# Designing a nanobody against MoaC

The starting design is a 118-residue nanobody with no reliably placed pose on its target, the probable cyclic pyranopterin monophosphate synthase (MoaC) of Pyrobaculum aerophilum. All structures and outcomes here are computed predictions, not laboratory measurements.

Target: MIVDISKKPDVFRYARASANADVKKCNTAVAAKAATVASRYLPFLHPLPLSATAWCKDGKFYVEGIAHWQTGVEMDVLFGVLVGLLGSGAVKIENLRVEIKQKQTTPPIIENVNTSEAPITREGDLVASAYGRMKVVNLDIVKNPVEKGHPIYAAQTAAALNAKRLCELLGGPCPSVQHFKIEIITSDSVEVRTFIKARDITPAPEALFSAGVALLTIWDMIKKYEKDENGQYPYTYISELHLD

Starting design: EVQLVESGGGLVQPGGSLTLSCAASGFTFSDNALAWYRQAPGKKRELVAGIYSGGSTVYMDSVKGRFTISRDNAKNSVYLQMNSLRAEDTAVYYCATGEYYDESFDYWGQGTLVTVSS

Predicted starting complex, target first:
Amino acid sequence: MIVDISKKPDVFRYARASANADVKKCNTAVAAKAATVASRYLPFLHPLPLSATAWCKDGKFYVEGIAHWQTGVEMDVLFGVLVGLLGSGAVKIENLRVEIKQKQTTPPIIENVNTSEAPITREGDLVASAYGRMKVVNLDIVKNPVEKGHPIYAAQTAAALNAKRLCELLGGPCPSVQHFKIEIITSDSVEVRTFIKARDITPAPEALFSAGVALLTIWDMIKKYEKDENGQYPYTYISELHLD
Amino acid sequence: EVQLVESGGGLVQPGGSLTLSCAASGFTFSDNALAWYRQAPGKKRELVAGIYSGGSTVYMDSVKGRFTISRDNAKNSVYLQMNSLRAEDTAVYYCATGEYYDESFDYWGQGTLVTVSS
């Protein structure tokens, strides 16, 4: 379910997300663009008029965003970081998290820092597997239906759909998906494993993307319960996301 | 002005029972999701049970079968029936709410202490 927000007032919404990754060149343009269209990919996100910017510093990739709107922007900027890193050629991503989210009466200053887009290379095996792990406070909520639906089943569906859609965001040749499999386990964390076979080009970025989308879909569906009393996520984050 | 007031905490023996109550005012109660959280000393605040505006419930695994969340929209109240209490249930219990269109619990009560001790 996309929650009914028809009575919710507009407020300035700010968020900054980050992740660690070792990439040669940061695709900040792709990250900022992806953040603005995140609601087309994460199935329960409300659309909103996001302004976003991205940058890299000291092995970290950042996206921040602002909107004067009814809903927060933290899931949109998290999605921007994920796509930006995949568009930068990352094969291992760590600590994808919300650094801060805020409601404000005036917008924060957002610097416009753009680097040129860098196309990713599609060299690699035609079979790819990825693993992701997300820390959550309320693991038991993930195992049960919430108002939006069942987090695990929704994540499986969102991942399968999105396994075919990364190239809409990155450009270039798209793998022809011949097989997709996903497994989600709730141990002491939420763990996801994706497996993709493709015909002509490596689906490695799609394996990572679908795993990340699964985790972000779960996060979005349970975020009401994950926030602390200050509206922050001190203990909820994607700790690792990598190719097998 | 949204207000939540918890009551019913206290000292109880292991295996005993308590009922927590949360009286709510300042919003359209029937439209809101309500939840009970708890925080033990030195631990993070965690969800115990939630009840949606439509009446659907969620529970943490360690309390399933022992605790029951319920709501009375006529009395603007949410309850937590706690049975078969254990020492590890010792915590401050908080009532929390958010409007049905809100994707956060923005309003919290002051908490009520539950101590389970022999």
């Amino acid at each position: 379910m996309i929650v009914d927000i028809s009575k919710k007032p507009d407020v300035f919404r700010y968020a900054r997300a980050s992740a660690n990754a070792d990439v040669k060149k940061c695709n900040t343009a792709v990250a900022a663009k992806a953040a603005t269209v995140a609601s087309r990919y994460l199935p329960f996100l409300h659309p909103l008029p996001l302004s976003a910017t991205a940058w890299c510093k000291d092995g970290k990739f950042y996206v921040e965003g602002i909107a004067h709107w009814q809903t927060g922007v933290e899931m949109d900027v998290l999605f921007g970081v994920l796509v930006g890193l995949l568009g930068s050629g990352a094969v291992k991503i760590e600590n994808l998290r919300v650094e801060i989210k805020q409601k404000q009466t005036t917008p924060p200053i957002i610097e416009n820092v753009n680097t040129s887009e860098a196309p990713i290379t599609r060299e690699g095996d035609l079979v790819a597997s990825a693993y992701g792990r997300m820390k959550v406070v309320n693991l038991d909520i993930v195992k049960n239906p919430v108002e939006k639906g069942h987090p695990i089943y929704a994540a499986q569906t969102a991942a399968a759909l999105n396994a075919k859609r990364l190239c809409e965001l990155l450009g270039g040749p798209c793998p022809s998906v011949q097989h997709f499999k996903i497994e989600i386990i709730t141990s002491d964390s939420v763990e996801v494993r994706t497996f993709i076979k493709a015909r002509d080009i490596t689906p490695a970025p799609e394996a990572l993307f679908s795993a990340g989308v699964a985790l972000l879909t779960i996060w979005d569906m349970i975020k009401k319960y994950e926030k602390d009393e200050n509206g922050q996520y001190p203990y909820t984050y994607i700790s690792e996301l990598h190719l097998d | 002005e949204v207000q939540l007031v918890e009551s019913g905490g206290g000292l109880v023996q292991p295996g005993g029972s308590l009922t927590l109550s949360c009286a709510a005012s300042g919003f359209t109660f029937s439209d809101n999701a309500l939840a009970w959280y708890r925080q033990a000393p030195g631990k993070k605040r965690e969800l115990v049970a939630g009840i949606y505006s439509g009446g659907s419930t969620v529970y943490m695994d360690s309390v399933k079968g022992r605790f029951t969340i319920s709501r009375d929209n006529a009395k603007n109240s949410v309850y937590l029936q706690m049975n078969s209490l254990r020492a590890e249930d010792t915590a401050v219990y908080y009532c929390a709410t958010g409007e049905y269109y809100d994707e956060s619990f923005d309003y919290w009560g002051q908490g009520t202490l539950v101590t389970v001790s022999s």

Numbering runs sequentially along each chain, not by an antibody scheme.

## Design 1

The change is Y to W at position 52, in CDR2, where the tyrosine has no dependable contacts. The score is level with the start, which remains the current lead. The modelled tryptophan rests against target E147, K224 and Y225 and hydrogen-bonds to Y225, without evident benefit.

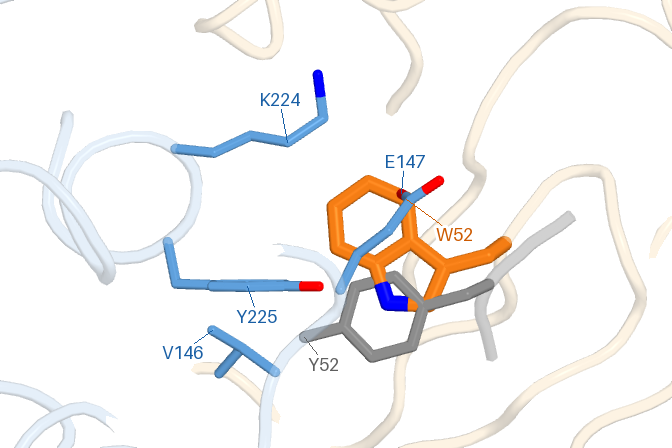
Y (gray) to W (orange) at position 52, with target V146, E147, K224 and Y225 in blue. Throughout, dashed lines are the polar contacts of just the one model drawn; the text counts only contacts that most of the models share.

## Design 2

CDR3 takes D to Q at position 106, another residue without assignable contacts. This is inferior by the score and is dropped. The pose remains uncertain, so contacts cannot explain the loss.

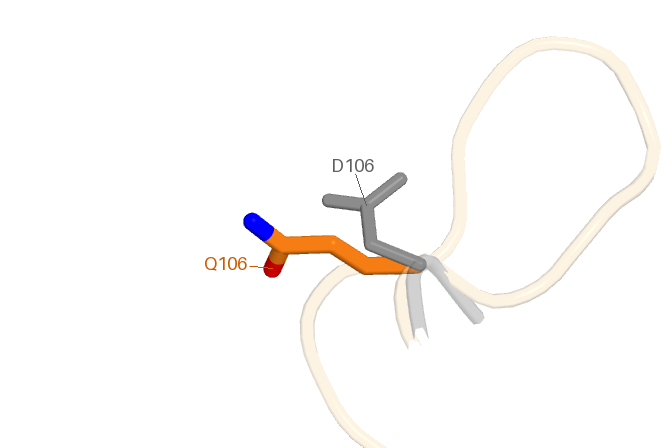
D to Q at position 106, with the old binder overlaid on the new pose and no target residue nearby.

## Design 3

A to D at position 33 (CDR1) accompanies G to D at position 98 (CDR3), both in the still unplaced binder. Far superior by the score, this becomes the current lead. Both aspartates form salt bridges with target K224 and probably anchor the pose, although binder D33 also lies near the like-charged target E147. Their separate contributions are unknown.

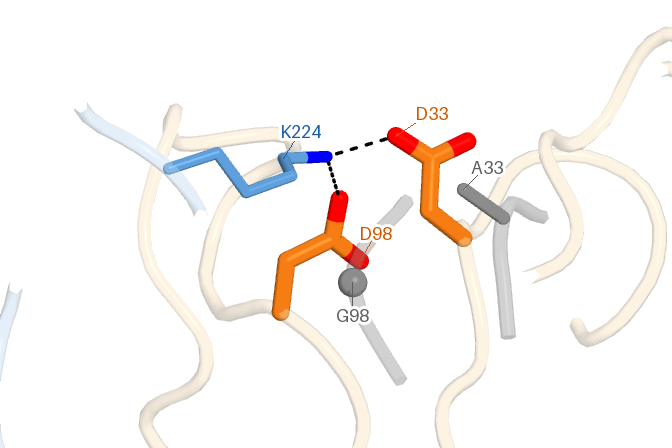
A to D at position 33 and G to D at position 98, with target K224.

## Design 4

D to E at position 98 lengthens a side chain paired with target K224. The score is essentially unchanged, and the aspartate stays. Glutamate keeps the salt bridge, suggesting that charge matters more than length here.

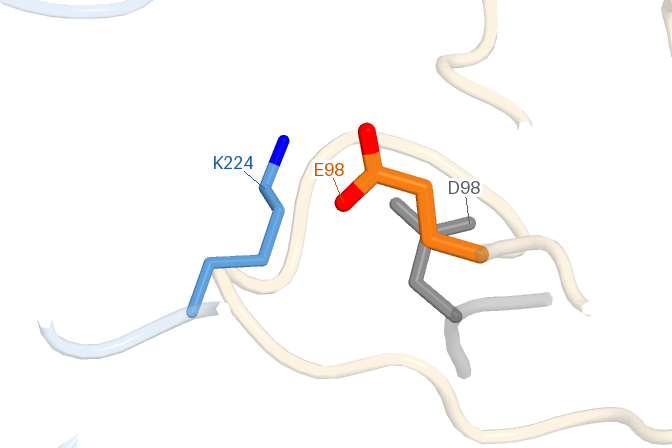
D to E at position 98, with target K224.

## Design 5

This design combines S to W at position 56 (CDR2) with Y to P at position 100 (CDR3). The serine has no stable contact, while the tyrosine lies against target P9. The result is superior by the score, and both changes carry forward. Tryptophan covers target P145 and E147, whereas proline only grazes target K8. The broad ring may supply useful packing, and proline may stiffen the loop, but neither is tested alone.

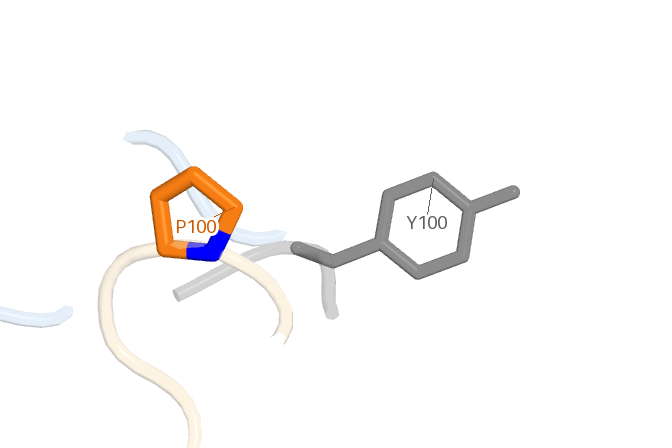
Y to P at position 100, with the old binder overlaid on the new pose and no target residue nearby.

## Design 6

D to E at position 31 (CDR1) comes with S to Y at position 104 (CDR3). The aspartate lacks a steady partner, and the serine touches target K227. By the score the pair is inferior, and it is discarded. Yet glutamate pairs with target K7, and tyrosine lines target K227 and E229 to G231, adding hydrogen bonds to that loop's backbone. These gains leave the decline unexplained, though binder D33 again approaches target E147.

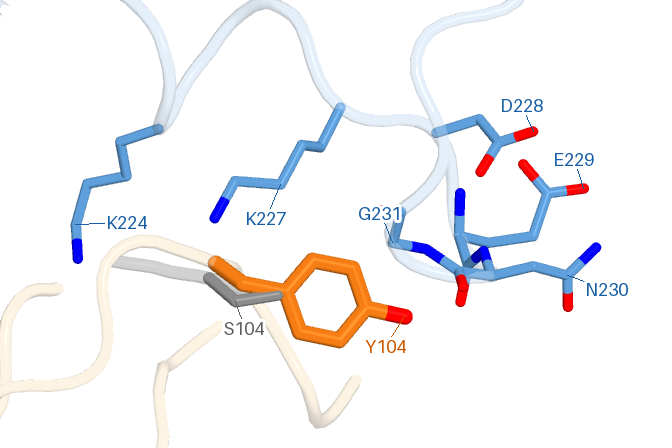
S to Y at position 104, with target K224 and K227 to G231.

## Design 7

The changes are G to A at position 50 (CDR2), S to Y at position 104 and Y to S at position 107 (CDR3). Only the serine has a lasting contact, with target K227. The design ties with the current lead, which stays. Alanine meets target Y225, tyrosine lines the target loop again, and the new serine stays unengaged. Binder L47 and V58 lose their packing against target I141, possibly offsetting the gains.

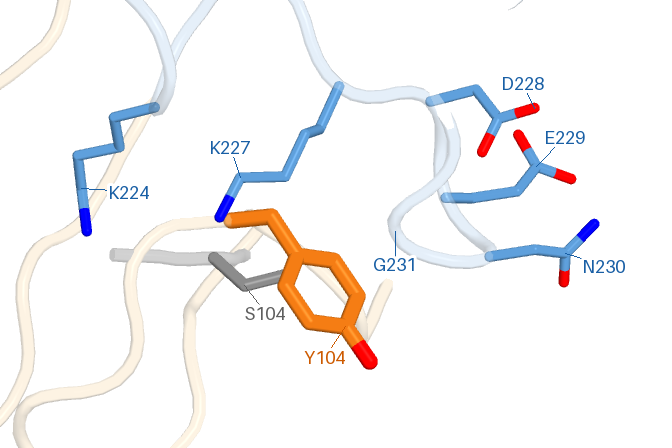
S to Y at position 104, beside target K224 and K227 to G231.

## Design 8

CDR2 receives W to Y at position 56 and V to L at position 58. Tryptophan contacts target P145 and E147, and valine contacts target I141, V146 and Y225. The score is comparable, so neither is kept. Tyrosine meets target V146 and E147 and hydrogen-bonds to the P145 backbone, perhaps compensating for leucine, which retains only target Y225.

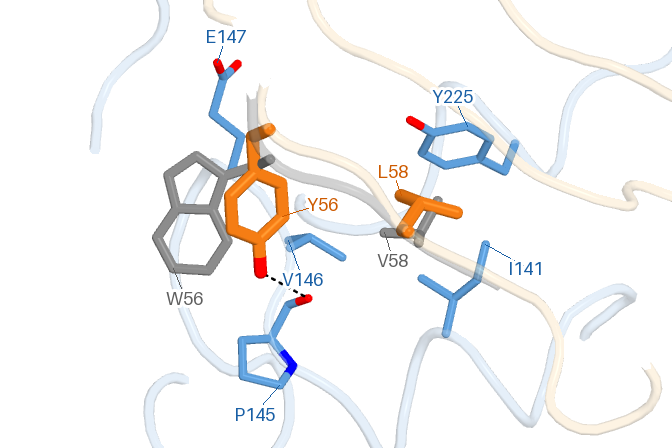
W to Y at position 56 and V to L at position 58, with target I141, P145 to E147 and Y225.

## Design 9

V to A at position 58 is paired with D to Y at position 102 (CDR3). Valine sits against target I141, V146 and Y225, and aspartate forms salt bridges with target K8 and K103. The design is far inferior by the score and is set aside. Alanine scarcely reaches target I141, while tyrosine lies against target K8 and P9 without charge pairing. Lost hydrophobic packing, lost salt bridges or both may be responsible.

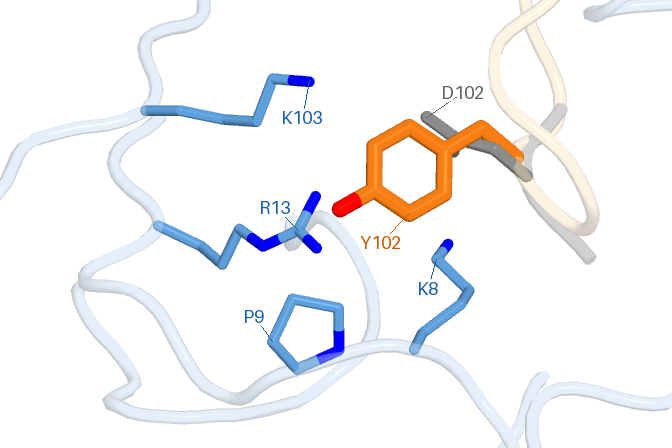
D to Y at position 102, with target K8, P9, R13 and K103.

## Design 10

G to A at position 50 joins V to L at position 58. Glycine has no regular partner, while valine touches target I141, V146 and Y225. The combination proves inferior by the score and is not kept. Both new side chains meet target Y225, and leucine keeps target I141 but loses V146. Enlarging both together may crowd this patch.

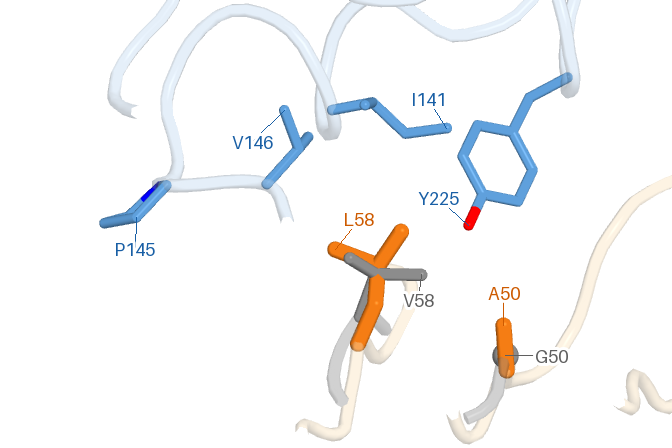
G to A at position 50 and V to L at position 58, with target I141, P145, V146 and Y225.

## Design 11

CDR3 takes T to R at position 97 and S to Y at position 104. Threonine makes no sustained contact, and serine touches target K227. This is superior by the score and becomes the current lead. Tyrosine spreads across target K227 and E229 to G231, while arginine finds no steady target partner. Since the same tyrosine brings no advantage in earlier combinations, arginine may help indirectly, perhaps by shaping CDR3.

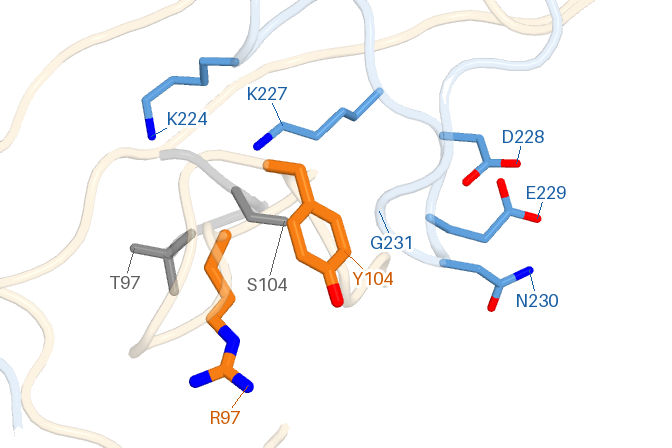
T to R at position 97 and S to Y at position 104, with target K224 and K227 to G231.

## Design 12

V to L at position 58 now comes alone, replacing a valine against target I141 and Y225. The score hardly moves, and valine stays. Leucine touches only target Y225, suggesting that this position's contact with target I141 is dispensable here.

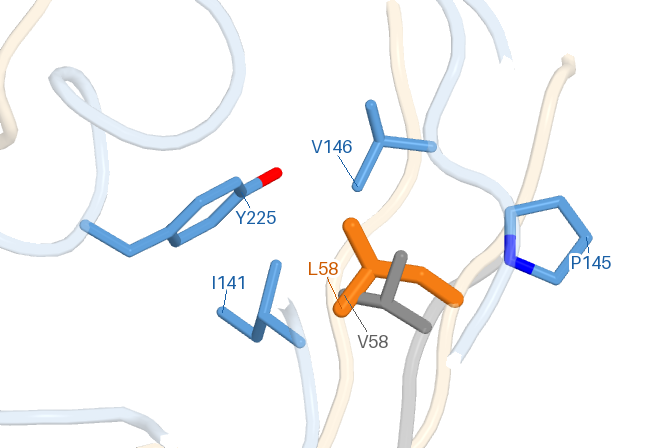
V to L at position 58, with target I141, P145, V146 and Y225.

## Design 13

Y to W at position 101 alters a CDR3 residue that touches target P9 and makes a backbone hydrogen bond to target R13. The designs are equivalent by the score, so tyrosine remains. Tryptophan preserves both contacts and adds target K8, so either ring seems to serve.

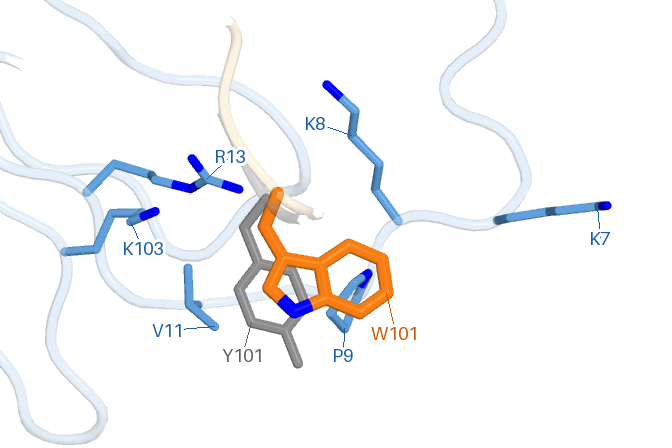
Y to W at position 101, with target K7 to P9, V11, R13 and K103.

## Design 14

G to A at position 50 comes with G to S at position 54, both in CDR2. The first glycine is unengaged, and the second brushes target E147. The design scores on a par with the current lead and is not adopted. Alanine meets target Y225 and serine hydrogen-bonds to target E147, but binder V58 leaves target Y225, possibly an even trade.

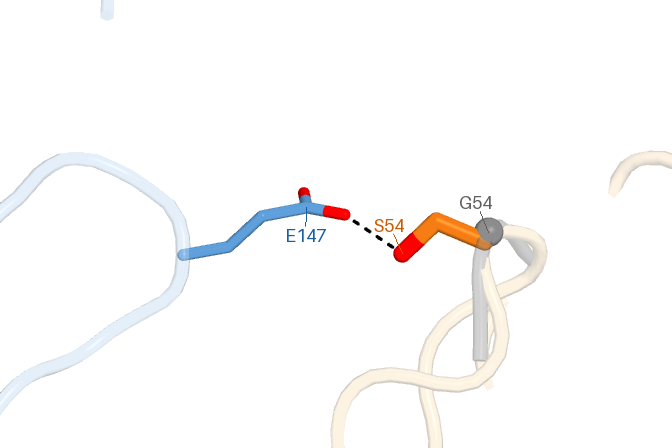
G to S at position 54, with target E147.

## Design 15

The changes are D to E at position 31, which grazes target K7, and E to S at position 99 (CDR3), which pairs with target K103. With the score about even, the current lead stands. Binder E31 forms a salt bridge with target K7, while serine only skims target K8, so one charge pair may substitute for another.

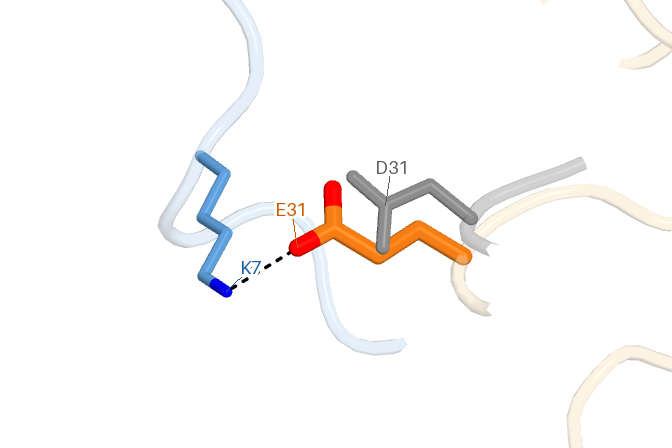
D to E at position 31, with target K7.

## Design 16

This design combines G to A at position 50, G to S at position 54 and E to S at position 99. Beforehand, these residues respectively lack a partner, brush target E147 and pair with target K103. The result is superior by the score, and all three are kept. Alanine contacts target Y225, binder S54 hydrogen-bonds to target E147, and binder S99 has no stable partner. Only position 99 differs from design 14, so its serine appears useful in this setting. It may let binder E103 settle against target K223, although design 15 gains that contact without improving.

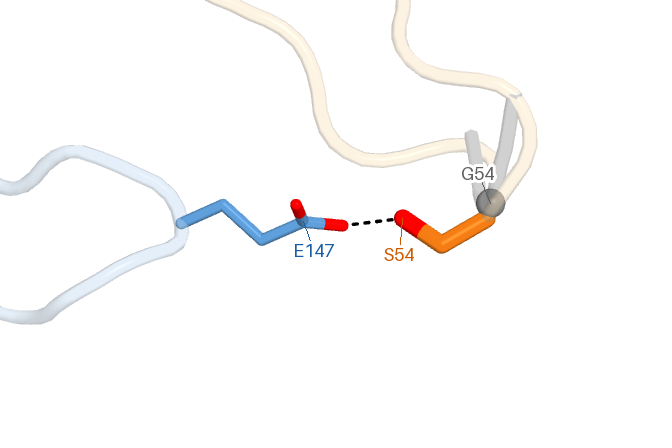
G to S at position 54, beside target E147.

## The overall best

Design 16 is the overall best, far superior to the start by the score, with a confidently predicted interface.

Final design: EVQLVESGGGLVQPGGSLTLSCAASGFTFSDNDLAWYRQAPGKKRELVAAIYSSGWTVYMDSVKGRFTISRDNAKNSVYLQMNSLRAEDTAVYYCARDSPYDEYFDYWGQGTLVTVSS

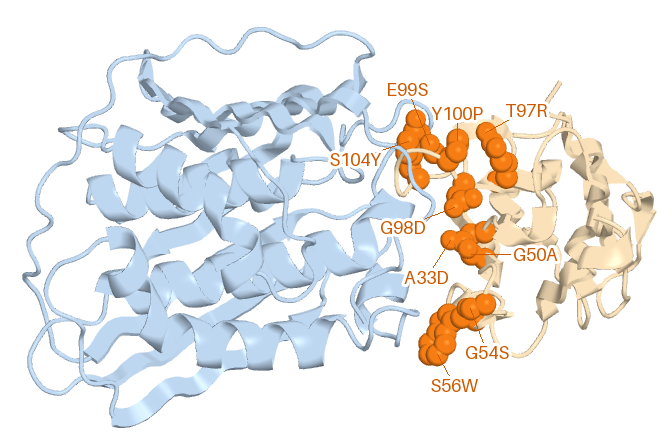
The final complex, with the target pale blue, the binder pale orange and side chains that differ from the start as orange spheres.

## What this target wants

The predictions favor acidic side chains facing this lysine-rich surface. Binder positions 33 and 98 pair with target K224, and either acid serves at 98. Binder D102 reaches target K101 and K227, while binder E103 reaches target K148 and K223.

Around these charges, the favored design places aromatic rings: binder Y52 and F105 against target K224 and Y225, W56 over target P145 to E147, Y101 on target P9, and Y104 along target K227 and E229 to G231. Binder Y104 improves the design only alongside R97, and the small residues A50, S54 and S99 only as a set.

The predictions disfavor shrinking binder position 58 while removing the acid at 102, enlarging 50 and 58 together, combining E31 with Y104 and, in the starting design, glutamine at 106. Extra contacts alone do not ensure stronger predicted binding.